# Nanobody designs against a Bacillota nucleotidyltransferase domain-containing protein

Target sequence: MNDNMIQELLYGLNTIYGTVLLQVILYGSVARNTNTSESDIDIAVILDTINTKDYEEPLLDFIVDMNLKYDRVFSIIDIKVSDFIKWENTLPFFKNVKKDGVVLWKAA

Starting nanobody, numbered sequentially along the chain: QVQLVESGGGLVQAGDSLRLSCAASGRTSTIELMAWFRQAPGKEREFVAAIIWSDGATYYADSVRGRFTISKDNAKNTVNLRMNSLKSEDTAIYYCAAATPDLPLDSDDIDSNFYWGQGTQVTVSS

Here is the predicted structure of the unmutated complex.
């Protein structure tokens, strides 16, 4: 990933989620440096909210826009912070995000 | 203790759909999360999907995202896995799993983090 792509990703996510956005984490093969040029860009978004459904449509629109602009596949999953904390050592998906994840952005 | 019984497995053609069910019994009020795992011959058991019991949040392995849907029926203490667009790579024994407060949440041994069902075979022929 290059700096322009990262900055656009972070700007879009901050616009969508605003103050509920706590972290943006890159995971998967790109984070492990085992990726190919055709690998998905796997992003976990950690949110301070009780309801992620309010963000589904704007997130989908943003993903479509990013995929078209960069000719890549962004896989972006939003996660409630309470679920991430509780299950981070139990669910294989959350364990992988914790183990391999690279924090791209974190709220102050 | 929680007991889990899977059903709905079978032999299908590539491209078909199939629905698995898992019925929980025993101390079901303690269930905090239910999940599906699968194990193909000669491979390690792998995560497929999970649903958080309290709020219905769902999580999927990348290999099944967009094709599989996990859902729950609170009244019947069941979870379902609807599997669309099946591929030969989906051939496996599918296991239902339940996490409860009396089991560890941080064990490296996945078998000890969950109560497990007996499994149901799904075979996808090309």
């Amino acid at each position: 990933m290059n700096d322009n792509m990262i900055q656009e990703l972070l700007y879009g996510l901050n616009t969508i989620y605003g103050t509920v956005l706590l972290q943006v984490i890159l995971y998967g093969s790109v984070a492990r440096n085992t990726n190919t040029s055709e690998s998905d860009i796997d992003i976990a978004v950690i949110l301070d909210t009780i309801n992620t459904k309010d963000y589904e449509e704007p997130l989908l629109d943003f993903i479509v826009d990013m995929n078209l602009k960069y000719d890549r596949v962004f896989s972006i999953i939003d996660i409630k912070v309470s679920d991430f904390i509780k299950w981070e050592n139990t669910l294989p998906f959350f364990k992988n995000v914790k183990k391999d994840g690279v924090v791209l952005w974190k709220a102050a | 203790q929680v007991q889990l019984v899977e059903s709905g497995g079978g032999l299908v053609q590539a491209g078909d759909s199939l629905r698995l069910s898992c019925a929980a019994s025993g101390r079901t009020s303690t269930i905090e999360l239910m999940a599906w795992f699968r194990q193909a011959p000669g491979k390690e058991r792998e995560f497929v999907a999970a649903i958080i019991w309290s709020d219905g949040a769902t999580y999927y392995a990348d290999s099944v995202r967009g094709r599989f849907t996990i859902s729950k029926d609170n009244a019947k203490n069941t979870v379902n896995l609807r599997m669309n667009s099946l591929k030969s790579e989906d051939t496996a024994i599918y296991y239902c799993a339940a996490a409860t407060p009396d089991l560890p949440l941080d064990s490296d041994d996945i078998d000890s983090n969950f109560y497990w069902g007996q499994g149901t075979q799904v075979t996808v022929s090309s």

All structures and effects on binding are computed predictions, not measurements.

## Ala99Leu/Asp108Pro

In the nanobody's CDR3, Ala99 lay against target Trp87, while Asp108 made no lasting contact. The pair of changes was predicted to destabilize the complex severely, leaving no reliable binding mode. Leucine may have crowded Trp87, or proline may have distorted the loop.

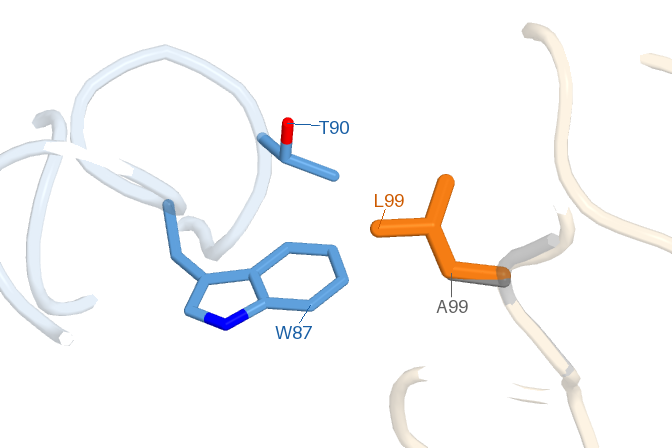
Ala99Leu overlaid on the starting pose near Trp87 and Thr90, with the old side chain gray, the new one orange and target residues blue. In every panel, a dashed line is a polar contact in that particular model; some don't hold up in repeat predictions, and the text doesn't count them.

## Phe114Tyr

Phe114 in CDR3 rested on target Thr90. Tyrosine was predicted to stabilize the complex, and this design became the current lead. The ring kept its contact and gained a hydrogen bond to the Thr90 backbone, probably through the added hydroxyl, which suits an accessible loop backbone.

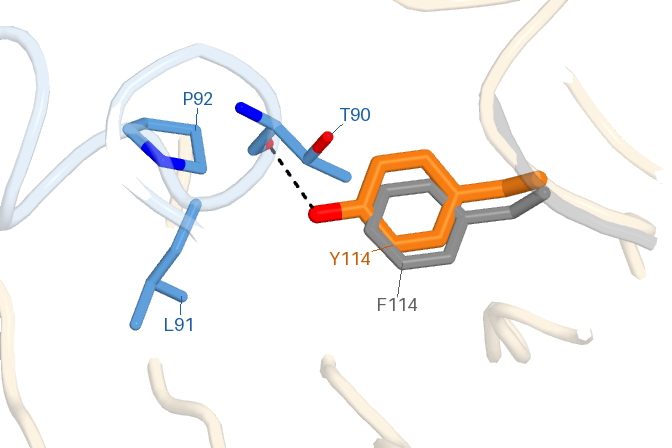
Phe114Tyr beside target Thr90, Leu91 and Pro92.

## Tyr59Leu/Leu105Tyr

Tyr59 in CDR2 covered target Ile77, Leu91, Phe93 and Phe94. Leu105 in CDR3 touched target Lys86 and Trp87 and hydrogen-bonded through its backbone to Thr90. Strong destabilization was predicted, with no dependable placement of the nanobody. Leucine may have covered the hydrophobic patch poorly, although tyrosine at 105 could also have contributed.

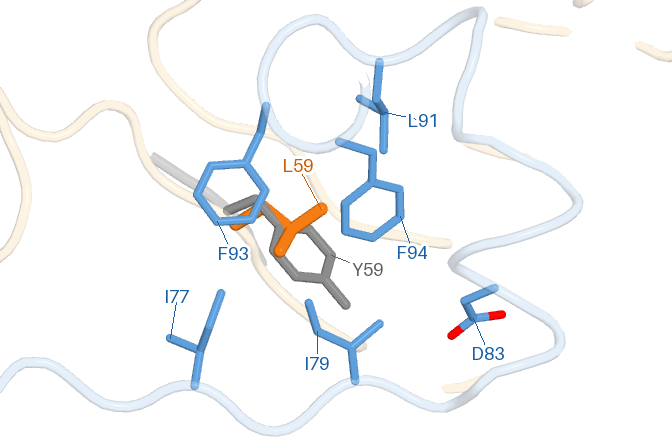
Tyr59Leu with target Ile77, Ile79, Asp83, Leu91, Phe93 and Phe94.

## Tyr59Ala

This change removed the ring covering the same target patch. On its own, it was predicted to destabilize the complex greatly, and the pose became uncertain. A methyl group presumably could not replace the hydrophobic surface that tyrosine had supplied.

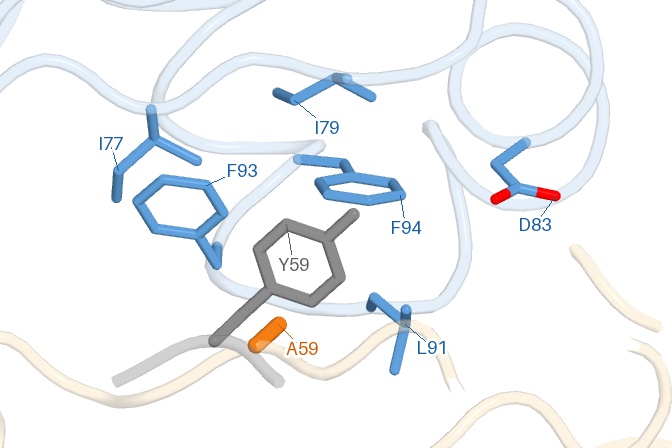
Tyr59Ala with target Ile77, Ile79, Asp83, Leu91, Phe93 and Phe94.

## Ile52Asp/Asp106Gly

Ile52 in CDR2 contacted target Asp83, and Asp106 in CDR3 grazed target Asn89. The predicted result was a much less stable complex without a well-defined arrangement. A carboxylate beside Asp83 would plausibly be repelled, and glycine may also have loosened CDR3.

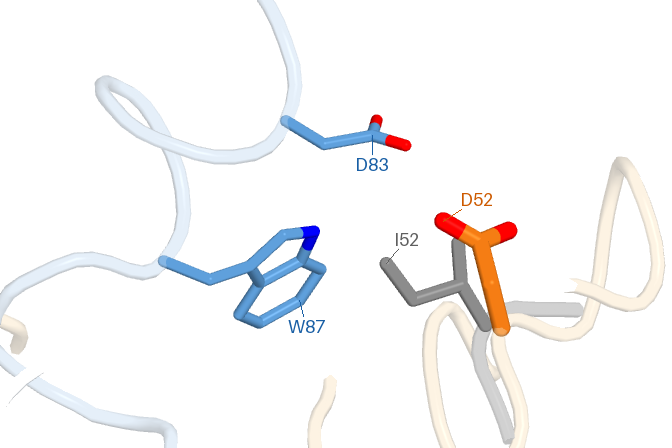
Ile52Asp overlaid on the lead's pose near target Asp83 and Trp87.

## Leu33Ile/Tyr114Thr

Leu33 in CDR1 sat against target Trp87 and Leu91, while Tyr114 held the Thr90 backbone. These changes were predicted to destabilize the complex sharply, and no trustworthy pose emerged. Threonine was probably too short to replace tyrosine, and the branching of isoleucine may have fitted poorly.

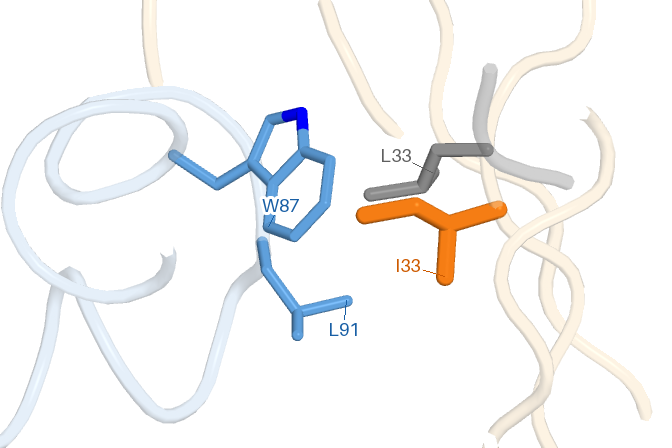
Leu33Ile beside target Trp87 and Leu91.

## Leu105Glu/Asp106Glu

Leu105 met target Lys86, Trp87 and Thr90, whereas Asp106 only brushed Asn89. Two glutamates here were predicted to destabilize the complex. Glu105 formed no salt bridge with Lys86 and lost the Trp87 contact and the backbone hydrogen bond, while Glu106 stayed peripheral. New CDR3 hydrogen bonds to target Asn89 and Lys95 apparently did not compensate.

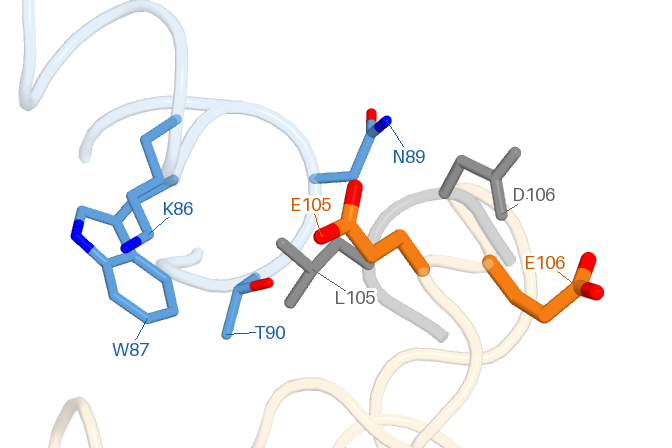
Leu105Glu/Asp106Glu with target Lys86, Trp87, Asn89 and Thr90.

## Leu33Phe/Leu105Arg

Both leucines touched target Trp87, with Leu33 also reaching Leu91 and Leu105 reaching Lys86 and Thr90. The design was predicted to stabilize the complex substantially and became the current lead. Phe33 retained both partners, and neighboring Glu32 gained a hydrogen bond to Trp87. Arg105 lay along Lys86 and Thr90, despite sharing the lysine's charge. The larger ring may have filled the hydrophobic site better, but neither change was tested alone.

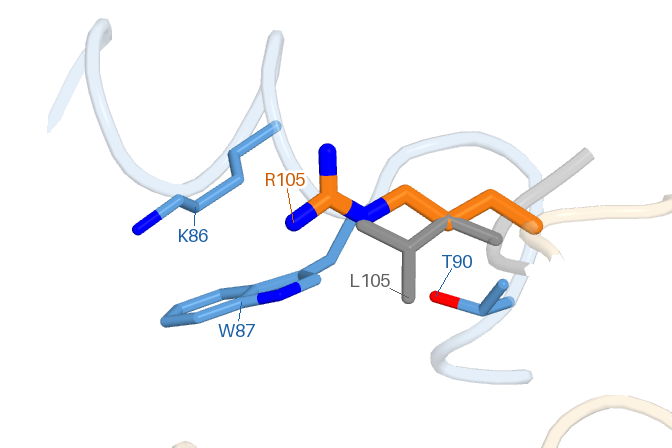
Leu105Arg beside target Lys86, Trp87 and Thr90.

## Phe33Leu/Ser107Asp

Phe33 contacted target Trp87 and Leu91. Ser107 in CDR3 touched target Asn89 and Lys95, with a backbone hydrogen bond to the latter. The prediction was a destabilized complex. Leu33 kept the same partners, but Glu32 lost its hydrogen bond to Trp87, and Asp107 made no persistent contact. Either loss could explain the decline.

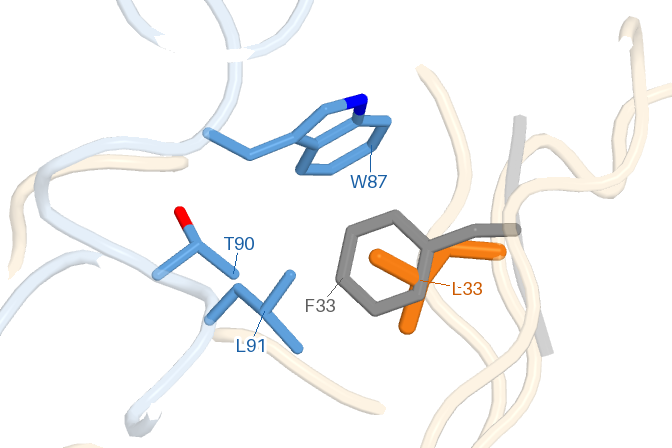
Phe33Leu with target Trp87, Thr90 and Leu91.

## Phe33Asp/Asp106Glu

Phe33 lay against target Trp87 and Leu91, and Asp106 skimmed Asn89 and Thr90. Together the changes were predicted to be heavily destabilizing, leaving the binding mode unresolved. Placing a charge against two hydrophobic residues seemed a likelier cause than lengthening a peripheral side chain.

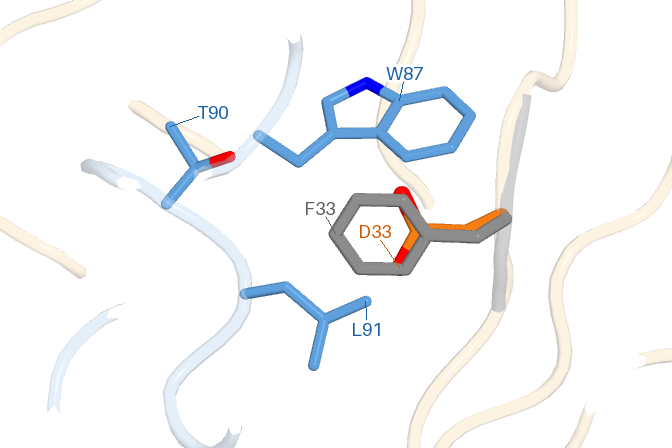
Phe33Asp overlaid on the lead's pose near target Trp87, Thr90 and Leu91.

## Ala57Lys/Asn113Leu

Ala57 in CDR2 had no consistent partner, while Asn113 in CDR3 rested on target Thr90. This pair was predicted to stabilize the complex and was carried forward as the current lead. Lys57 formed a salt bridge with target Asp78 and a hydrogen bond to its backbone. Leu113 made only glancing contact, but Phe33 now reached Thr90 and Arg105 formed a backbone hydrogen bond to it. The new charge pair was a plausible, though not isolated, source of the gain.

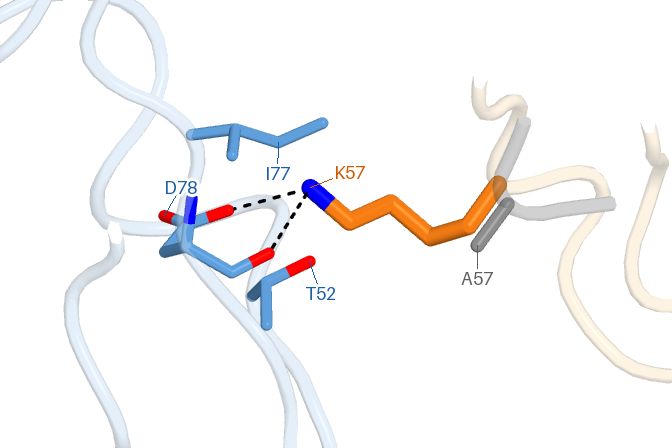
Ala57Lys with target Thr52, Ile77 and Asp78.

## Tyr59Phe

In the current lead, Tyr59 covered target Ile77, Ile79, Phe93 and Phe94. Removing its hydroxyl was predicted to leave stability essentially unchanged, and tyrosine was retained. Phe59 touched the same residues, suggesting that the ring did the work.

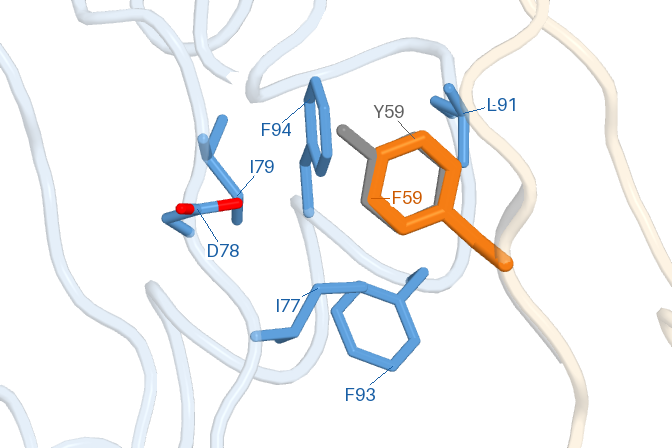
Tyr59Phe with target Ile77, Asp78, Ile79, Leu91, Phe93 and Phe94.

## Tyr59Trp

A larger ring replaced Tyr59 over that hydrophobic patch. Tryptophan was predicted to destabilize the complex. It gained target Leu91 but lost Ile77, and framework Phe47 lost its contact with Leu91, as it also had with Phe59. The indole probably matched the patch less well than a six-membered ring.

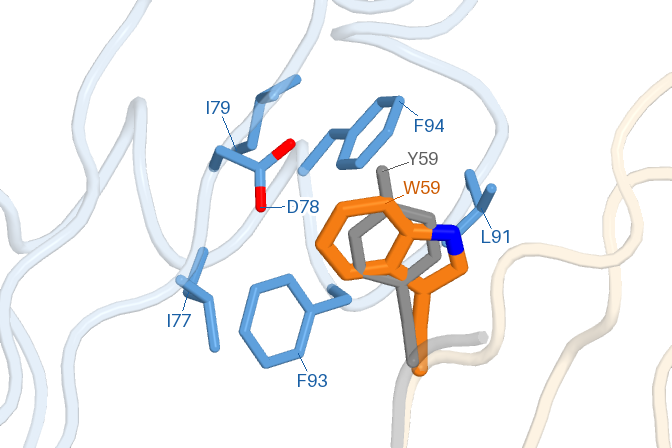
Tyr59Trp with target Ile77, Asp78, Ile79, Leu91, Phe93 and Phe94.

## Arg105Gly/Tyr114Phe

Arg105 lay along target Lys86, and both it and Tyr114 hydrogen-bonded to Thr90. A large loss of stability was predicted, with no credible docked arrangement. Phe114 had supported a pose in the starting design, so the loss of the hydroxyl was probably compounded by glycine's flexibility and missing side chain.

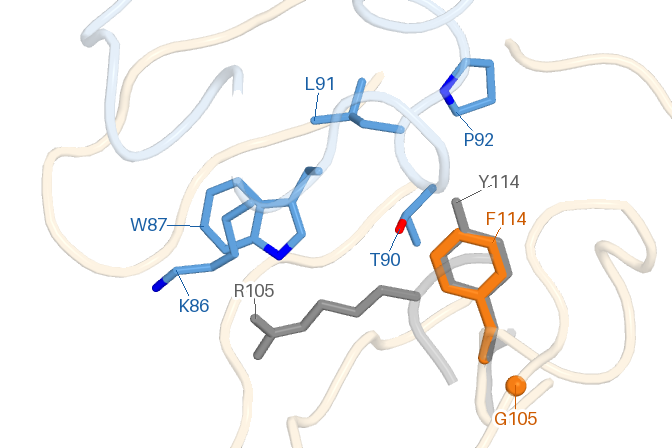
Arg105Gly/Tyr114Phe overlaid on the lead's pose near target Lys86, Trp87, Thr90, Leu91 and Pro92.

## Phe33Asp/Arg105Tyr

Phe33 touched target Trp87, Thr90 and Leu91, while Arg105 met Lys86 and Thr90. The design was predicted to destabilize the complex profoundly and could not be placed reliably. Aspartate presumably suited the hydrophobic site poorly. Both substitutions had appeared in earlier unfavorable pairs, so their effects remained entangled.

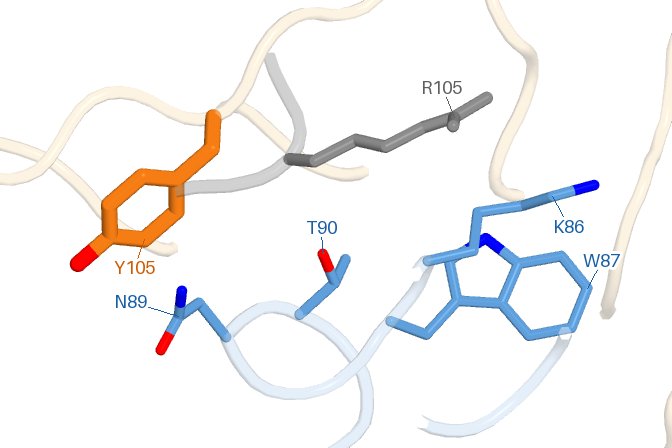
Arg105Tyr overlaid on the lead's pose near target Lys86, Trp87, Asn89 and Thr90.

## Asp55Asn/Tyr114Asn

Asp55 in CDR2 formed a salt bridge with target Lys80, close to the like-charged Asp83, and Tyr114 engaged Thr90. The two asparagines were predicted to destabilize the complex drastically, leaving the pose in doubt. Any relief of repulsion was probably outweighed by removing the salt bridge, the tyrosine ring, or both.

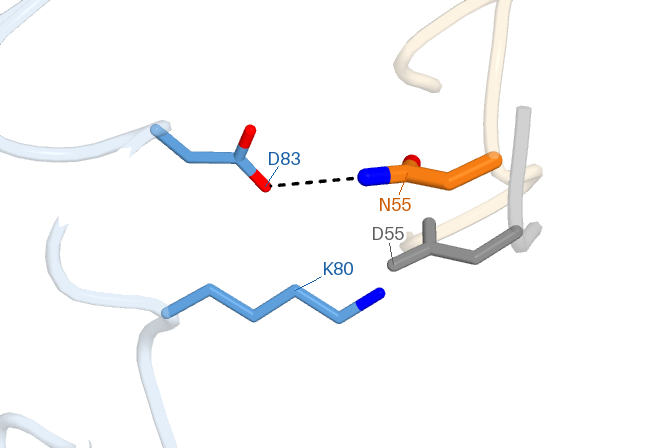
Asp55Asn beside target Lys80 and Asp83.

## Final design and target preferences

The best design carried Leu33Phe/Ala57Lys/Leu105Arg/Asn113Leu/Phe114Tyr. It was predicted to form a far more stable complex than the starting nanobody, with a well-defined interface.

Final sequence: QVQLVESGGGLVQAGDSLRLSCAASGRTSTIEFMAWFRQAPGKEREFVAAIIWSDGKTYYADSVRGRFTISKDNAKNTVNLRMNSLKSEDTAIYYCAAATPDLPRDSDDIDSLYYWGQGTQVTVSS

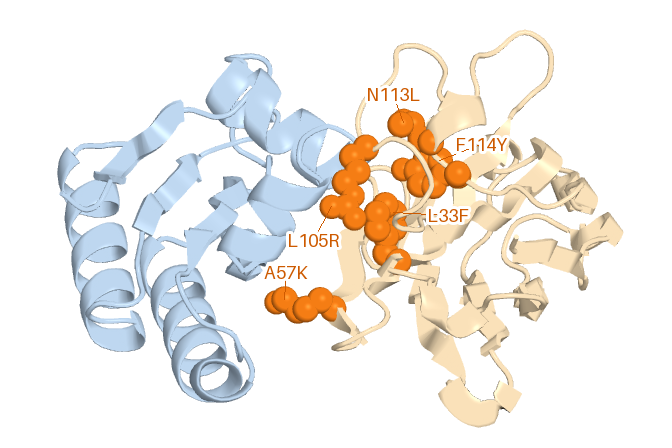
The final complex, with the target pale blue, the nanobody pale orange and the side chains that differ from the start as orange spheres.

The predictions favored aromatic residues at the center of the interface: phenylalanine at nanobody position 33 against target Trp87 and Leu91, tyrosine or phenylalanine at 59 over Ile77, Ile79, Phe93 and Phe94, and tyrosine at 114 to reach the Thr90 backbone. Framework Phe37 and Phe47, never varied, covered target Pro92.

Around this center, the favored design paired nanobody Lys57 with target Asp78, Asp55 with Lys80, Glu32 with Lys86, and Arg65 with Asp40 and Asp42. It kept a hydrophobic residue at 52 and arginine at 105, whose backbone bonded to target Thr90.

The predictions most directly disfavored alanine or tryptophan at 59. On the weaker evidence of paired changes, they also disfavored acidic residues at 33, 52, 105 and 107, glycine or tyrosine at 105, and short polar side chains at 114.